Designing a nanobody against chloroplast ribosomal protein S8

An arginine sits on a loop of the chloroplast 30S ribosomal protein S8 from Rhodosorus marinus, offering a binder a positive charge, hydrogen-bond donors and a long flexible stem. Nearby lie hydrophobic strands and a loop with adjacent prolines. Here a nanobody is edited against this site, each round starting from the best design so far, called the parent. Every structure and effect comes from computer modelling of the interface, and none is measured.

Target: MRPPRMGKQMGFDHMSALLSRLNIAGRSGKATIKIPRSLEIQQTINVLLKEGFIRGVTPFGNGMYDHHYYKVHLKFDDKGLPVVKTARRISKPGRSIEVEIKYLPPCMNGLGIFLLKTRKYGVLSDKDARRLQADGELLGLVF

Starting nanobody: EVQLVESGGGVVQPGGSLRLSCVASRISLSSDLTAWYRQTPGNQRDWLATIISKVPPMYADSVKGRFTVSRDNAKNTVYLQMNSLRPEDTALYYCRDFQSGYWGQGTLVTVSS

Structure prediction before any mutation:
Amino acid sequence: MRPPRMGKQMGFDHMSALLSRLNIAGRSGKATIKIPRSLEIQQTINVLLKEGFIRGVTPFGNGMYDHHYYKVHLKFDDKGLPVVKTARRISKPGRSIEVEIKYLPPCMNGLGIFLLKTRKYGVLSDKDARRLQADGELLGLVF
Amino acid sequence: EVQLVESGGGVVQPGGSLRLSCVASRISLSSDLTAWYRQTPGNQRDWLATIISKVPPMYADSVKGRFTVSRDNAKNTVYLQMNSLRPEDTALYYCRDFQSGYWGQGTLVTVSS
Repeated sequence: MRPPRMGKQMGFDHMSALLSRLNIAGRSGKATIKIPRSLEIQQTINVLLKEGFIRGVTPFGNGMYDHHYYKVHLKFDDKGLPVVKTARRISKPGRSIEVEIKYLPPCMNGLGIFLLKTRKYGVLSDKDARRLQADGELLGLVF
Repeated sequence: EVQLVESGGGVVQPGGSLRLSCVASRISLSSDLTAWYRQTPGNQRDWLATIISKVPPMYADSVKGRFTVSRDNAKNTVYLQMNSLRPEDTALYYCRDFQSGYWGQGTLVTVSS
């Protein structure tokens, strides 16, 4: 099935899809996952890359100039286990959870991250949101 | 109106145990991120423990191994089991529900001989 465009048709939640696919692919040992392009997904992937949870990302799609997807390259440790142990959606469409960064606890004592959608900076990890004093919507966690 | 009520605080000797409860009205704690904090006078609230559905519970280093957070969905209640209590655990204890952003009123725990 072709993923929908960056519309809201049929209530599709690309963030939930990304996090779910990270969990499933990691457990099955898949080297890559595909996820539809969007600004929010791009920003989230950049956070995951910066924090060392994924190895890389490349554009993907049909034809040379029509990239509807990202291909996310998963990261595995020296024992062959996935670096992403758990990825969990917290806020959902219609059920936004807004947090003040000063009261957001650390994820797994700093071994993981919370993903926040901020007004000014886009999607940040809780680590960067704390440094920038940015509140936002608690999208999910990765560890 | 959403309300969180902490209970179970009291006076206990060092080495003792207490179980705190956080009960919510008008929201379900079973699908939310709930966390416990404590506060001493003049200080910021310190994070202690976090419970989220389908994620292992998380603990601050200062309480790991002594405190356990758990949930009873039927009673819409989150618990903090505190064992091996020490005088430095004396504080006002709060739960917070992140869906609503509300804090409870707090329950006082005093550990003294």

Numbering runs sequentially along each chain, with no antibody scheme. At the start, the binder's Ser31, Asp32 and Gln99 meet that target arginine, Arg95. Binder Phe98 lies against target Val99, Leu104 and Pro105, while CDR2 and framework residues extend the interface.

Round 1. Q: In the binder's CDR3, Gln99 hydrogen-bonds to target Arg95. What does Gln99→Asp do? A: It is predicted to be neutral, and the parent stays. Asp99 rests against target Ile97, and binder Asp32 gains a salt bridge to target Arg88. The new acid does not pair with Arg95 here, and gains and losses may cancel.

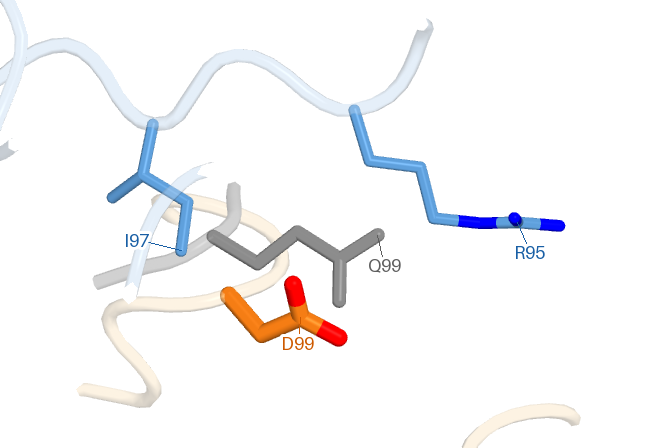
Gln99→Asp, with the old side chain gray, the new one orange, and target Arg95 and Ile97 blue. Only one of the repeated predictions is pictured each time, with dashes for its possible hydrogen bonds; only those that persist from model to model count as bonds in the text.

Round 2. Q: Binder Arg96, also in CDR3, forms a salt bridge with target Glu100. How does Arg96→Lys fare? A: The predicted effect is positive, and the edit is kept. Lys96 has no lasting contact with the target, so the contacts do not explain the gain.

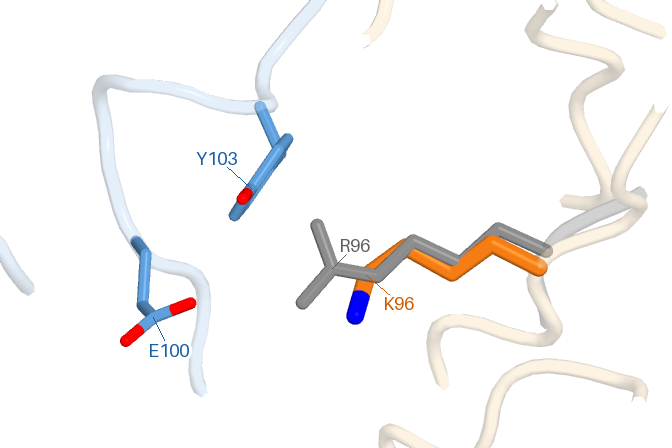
Arg96→Lys beside target Glu100 and Tyr103.

Round 3. Q: Binder Leu29 in CDR1 has no stable partner, Thr50 in CDR2 touches target Pro105, and Gln99 meets target Arg95 and Ile97. What about Leu29→Gln + Thr50→Val + Gln99→Asp? A: The set is predicted to be beneficial, and all three carry forward. Gln29 lies against Arg95, Val50 stays on Pro105, and Asp99 only grazes Arg95 and Ile97. Valine may suit the nonpolar proline ring, but no edit can be credited alone.

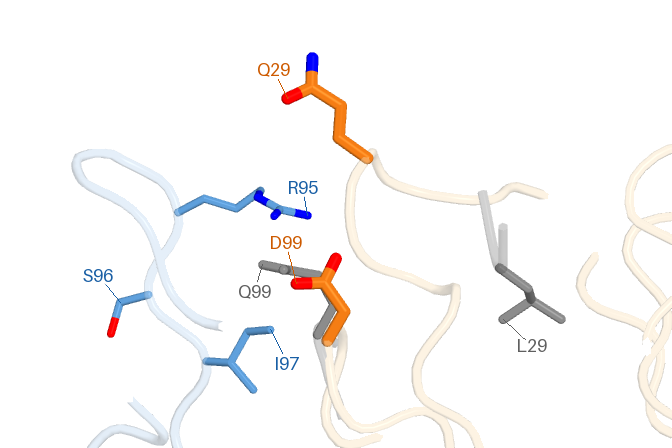
Gln99→Asp and Leu29→Gln near target Arg95, Ser96 and Ile97.

Round 4. Q: Binder Ser53 in CDR2 just brushes target Arg88. What follows from Ser53→Arg? A: The predicted effect is negligible, so serine stays. Arg53 makes a backbone hydrogen bond with Arg88, a kind of contact that probably needs no particular side chain.

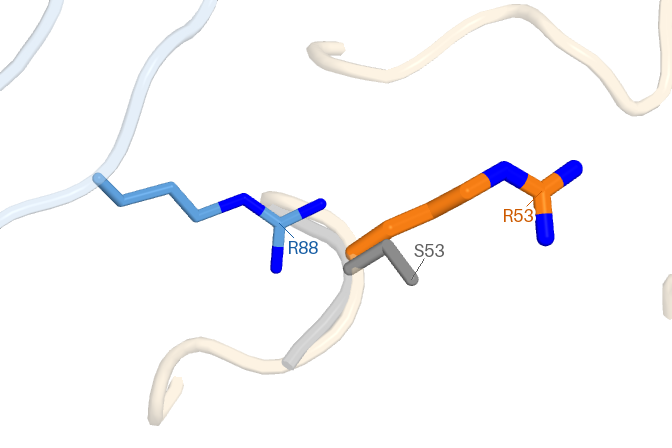
Ser53→Arg next to target Arg88.

Round 5. Q: In this parent, Asp32 of CDR1 makes no consistent target contact. What happens with Asp32→Arg? A: The charge reversal is predicted to be beneficial and joins the parent. Arg32 hydrogen-bonds to the backbone of target Ile90 and Arg95 and lies along Arg95 and Ile97, while binder Asp99 settles against Ile97. Arginine's reach and hydrogen-bond donors apparently outweigh the repulsion from Arg95.

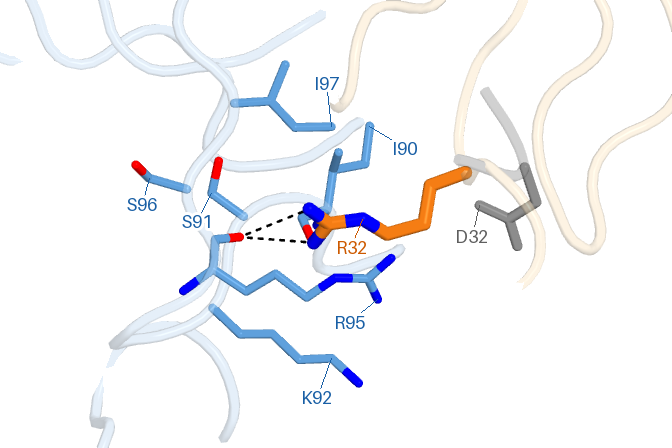
Asp32→Arg among target Ile90, Lys92, Arg95 and Ile97.

Round 6. Q: Binder Arg32 now bonds to the target loop's backbone. How does Arg32→Phe compare? A: The predicted effect is negative, and arginine remains. Phe32 touches target Ile90, but the hydrogen bonds go, as does binder Asp99's contact with target Ile97. A nonpolar ring seems a poor substitute for those bonds.

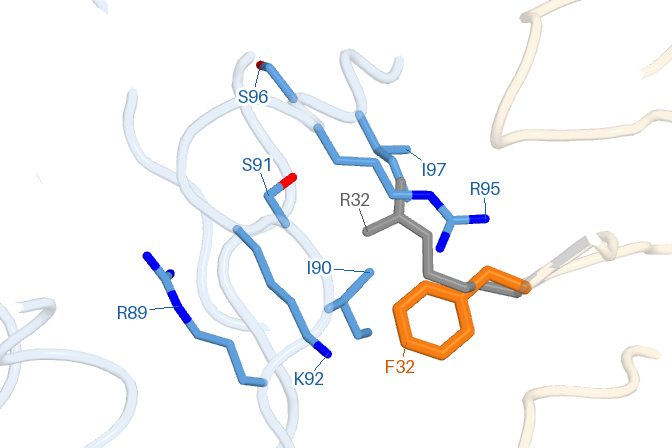
Arg32→Phe with target Ile90, Arg95 and Ile97.

Round 7. Q: What if Arg32→Leu replaces the same backbone-bonding arginine with an aliphatic side chain? A: This is predicted to be deleterious and is dropped. Leu32 also touches target Ile90, and binder Asp99 again leaves target Ile97. Both replacements suggest that hydrophobic contact alone cannot match arginine here.

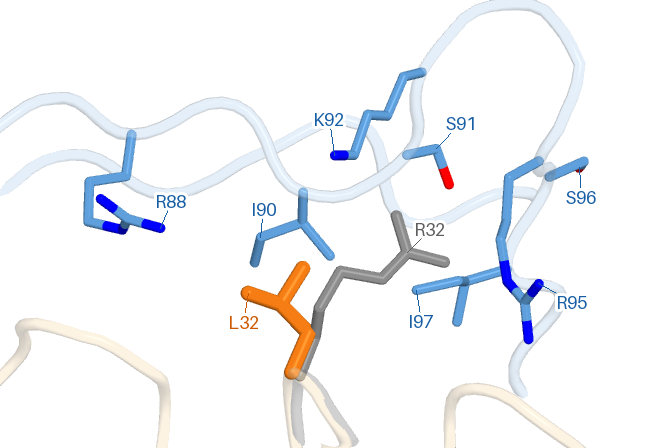
Arg32→Leu with target Arg88, Ile90, Arg95 and Ile97.

Round 8. Q: Binder Phe98 in CDR3 rests on Val99, in a target strand. What does Phe98→Met do? A: The predicted effect is strongly negative, so the parent is unchanged. Met98 reaches both target Val99 and Leu104, so lost contact is no explanation. A flexible chain may fill the space less well than a flat, rigid ring.

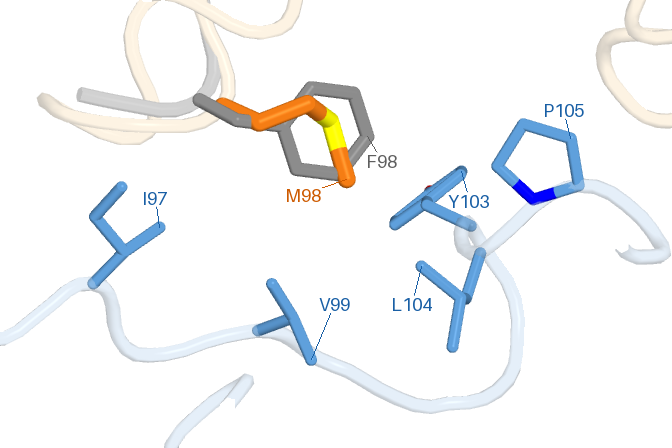
Phe98→Met near target Val99, Leu104 and Pro105.

Round 9. Q: Phe98→Gly removes the binder side chain that meets target Val99. What results? A: The edit is predicted to be highly deleterious and is discarded. The nanobody can no longer be placed reliably, which suggests that the ring helps to seat it.

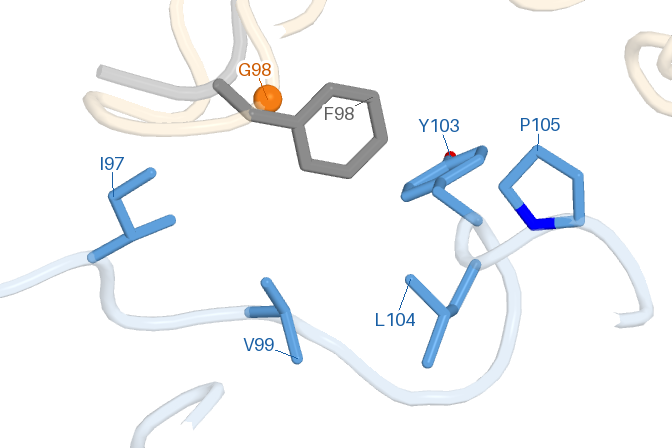
Phe98→Gly laid onto the parent's pose, with target Val99, Leu104 and Pro105.

Round 10. Q: Binder Met58 in CDR2 touches target loop residues Cys107 and Met108. How does Met58→Gln fare? A: It is predicted to be neutral, and methionine stays. Gln58 keeps only the Met108 contact, so a polar chain of similar length seems to serve about as well.

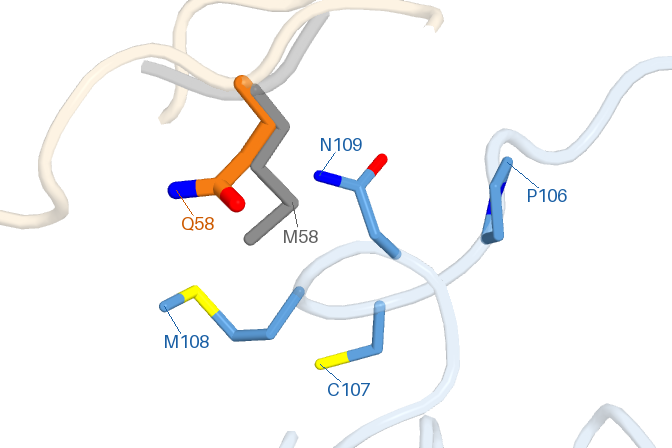
Met58→Gln beside target Cys107 and Met108.

Round 11. Q: Binder Arg32 bonds to the target backbone, Val50 touches target Pro105, and Tyr59 in CDR2 skims target Asn109. What comes of Arg32→Phe + Val50→Phe + Tyr59→Pro? A: The predicted effect is strongly negative, and none is kept. Phe50 meets target Pro105 and Phe114, and Pro59 has a backbone hydrogen bond with Asn109, but Phe32 finds no stable partner. Losing Arg32 probably contributes, as in round 6, though the shares cannot be separated.

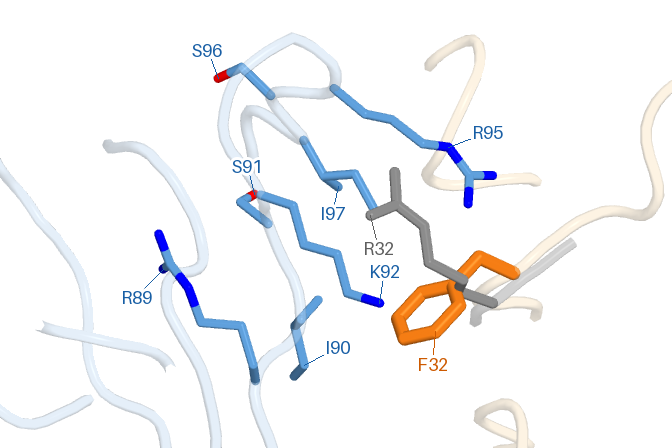
Arg32→Phe, one edit of the set, with target Ile90, Arg95 and Ile97.

Round 12. Q: Binder Arg32 holds the target's Arg95 loop, Val55 in CDR2 covers target Leu141 and Phe143, and Phe98 meets target Val99. What about Arg32→Tyr + Val55→Leu + Phe98→Trp? A: Together they are predicted to be highly deleterious, and the parent stands. Tyr32 loses hold of the loop, Leu55 touches target Arg88 and Leu141, and Trp98 spans target Val99, Tyr103 and Pro105. The lost arginine bonds are a plausible cause, but the other edits may also cost something.

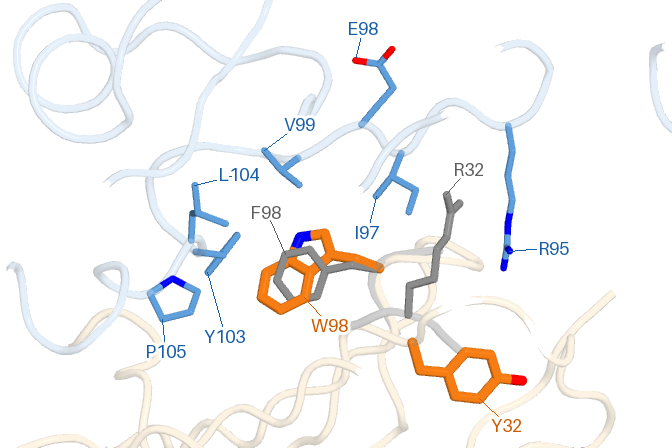
Arg32→Tyr and Phe98→Trp with target Arg95, Val99, Tyr103 and Pro105.

Round 13. Q: Phe98→Leu swaps the binder's ring on target Val99 for a branched hydrophobic chain. How does it compare? A: A large negative effect is predicted, so phenylalanine stays. Leu98 only grazes target Ile97, Glu98 and Val99. Binder Lys96 gains a salt bridge to target Glu100, but Arg32 loses contacts with target Arg95 and Ile97, hinting that the ring positions other parts of the interface.

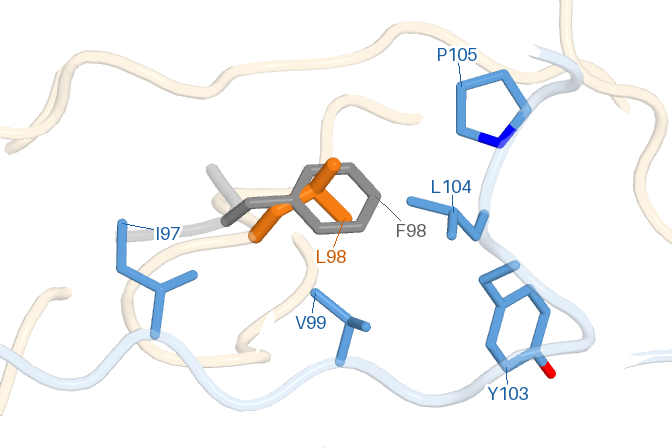
Phe98→Leu near target Ile97, Val99 and Leu104.

Round 14. Q: What does Phe98→Glu do at the same contact with target Val99? A: It is predicted to be severely deleterious and is set aside. No dependable binding arrangement emerges. Besides removing the ring, the edit probably puts a charge against a nonpolar patch.

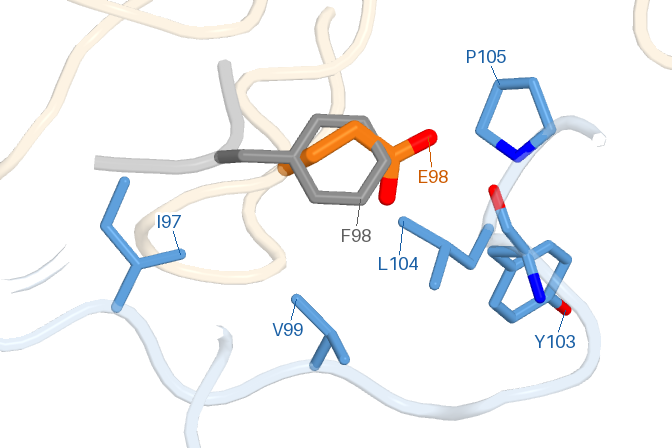
Phe98→Glu laid onto the parent's pose, with target Val99, Leu104 and Pro105.

Round 15. Q: Binder Asp99 now forms a salt bridge with target Arg95 and touches Ile97. What does the reversion Asp99→Gln do? A: The predicted effect is negative, and aspartate is retained. Gln99 still touches Ile97, but the salt bridge goes, and binder Arg32 loses its Arg95 backbone bond and its Ile97 contact. Neutral in round 1, the acid may now matter because it offsets the neighbouring charges of Arg32 and Arg95.

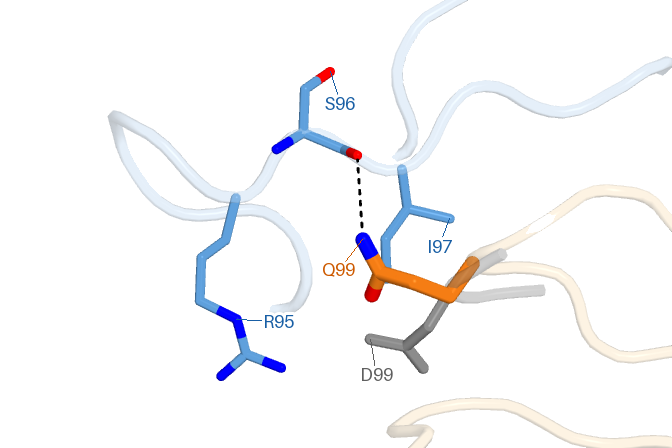
Asp99→Gln beside target Arg95, Ser96 and Ile97.

Round 16. Q: Binder Leu33 in CDR1 scarcely reaches Leu138, on a target strand. What follows from Leu33→Met? A: The edit is predicted to be beneficial and is adopted. Met33 sits against Leu138, probably helped by its longer reach. Elsewhere, binder Ile52 meets target Ile90, Lys96 meets target Tyr103, and Tyr59 gains a backbone hydrogen bond with target Asn109.

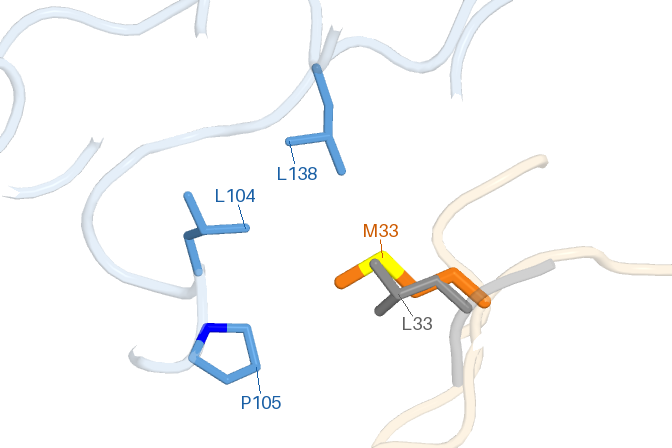
Leu33→Met with target Leu104, Pro105 and Leu138.

Round 17. Q: Binder Ile52 in CDR2 touches target Ile90 and Phe114, Phe98 rests on target Val99, and Asp99 pairs with target Arg95. What happens with Ile52→Asn + Phe98→Tyr + Asp99→Ala? A: The predicted effect is strongly negative, and the set is dropped. The complex is too uncertain for its contacts to be read. Added polarity at hydrophobic contacts and the missing acid could each contribute.

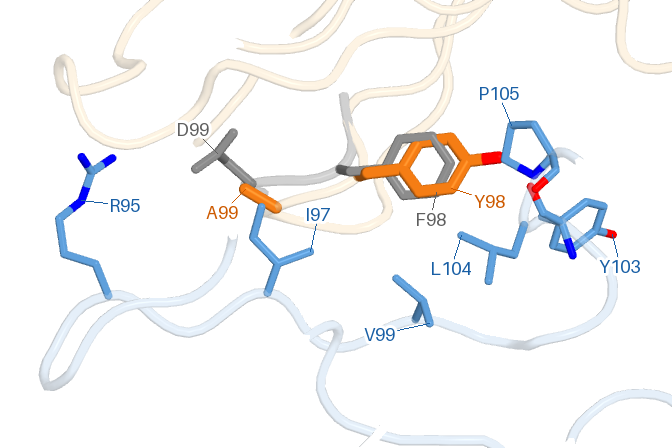
Phe98→Tyr and Asp99→Ala laid onto the parent's pose, with target Arg95, Ile97 and Val99.

The best design overall comes from round 16 and carries Leu29→Gln + Asp32→Arg + Leu33→Met + Thr50→Val + Arg96→Lys + Gln99→Asp. Its interface is confidently modelled and predicted to be far better than the starting one.

Final nanobody: EVQLVESGGGVVQPGGSLRLSCVASRISQSSRMTAWYRQTPGNQRDWLAVIISKVPPMYADSVKGRFTVSRDNAKNTVYLQMNSLRPEDTALYYCKDFDSGYWGQGTLVTVSS

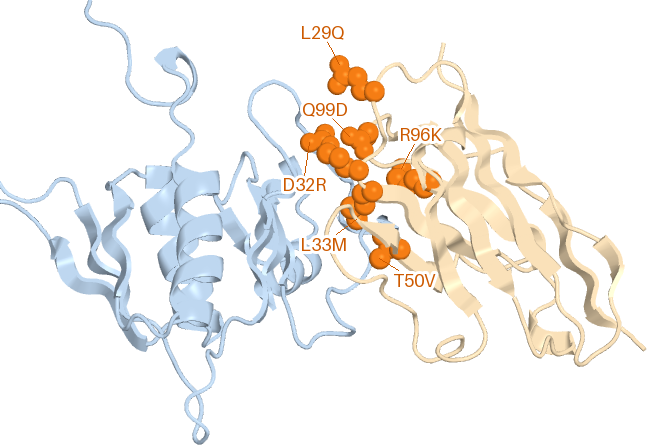
The final complex, with the target pale blue, the binder pale orange and side chains that differ from the start as orange spheres.

Against this target, the predictions favor phenylalanine at binder position 98, resting on target Val99. Around target Arg95, they favor arginine at 32 to bond to the loop backbone, together with aspartate at 99 for a salt bridge. Methionine is preferred to leucine at 33, facing target Leu138, and lysine to arginine at 96, for unclear reasons. Binder Gln29 and Val50 contact target Arg95 and Pro105 respectively, though their separate value is untested.

The rest of the modelled interface includes hydrophobic contacts from binder Trp47, Ile52, Val55, Met58 and Trp103, and hydrogen bonds from Tyr37, Lys54, Tyr59 and Asp61. Positions 53 and 58 each tolerate the one alternative tried. The predictions argue against trading Arg32 for a hydrophobic residue, against removing the acid at 99 once Arg32 is present, and most strongly against replacing Phe98 with a non-aromatic side chain.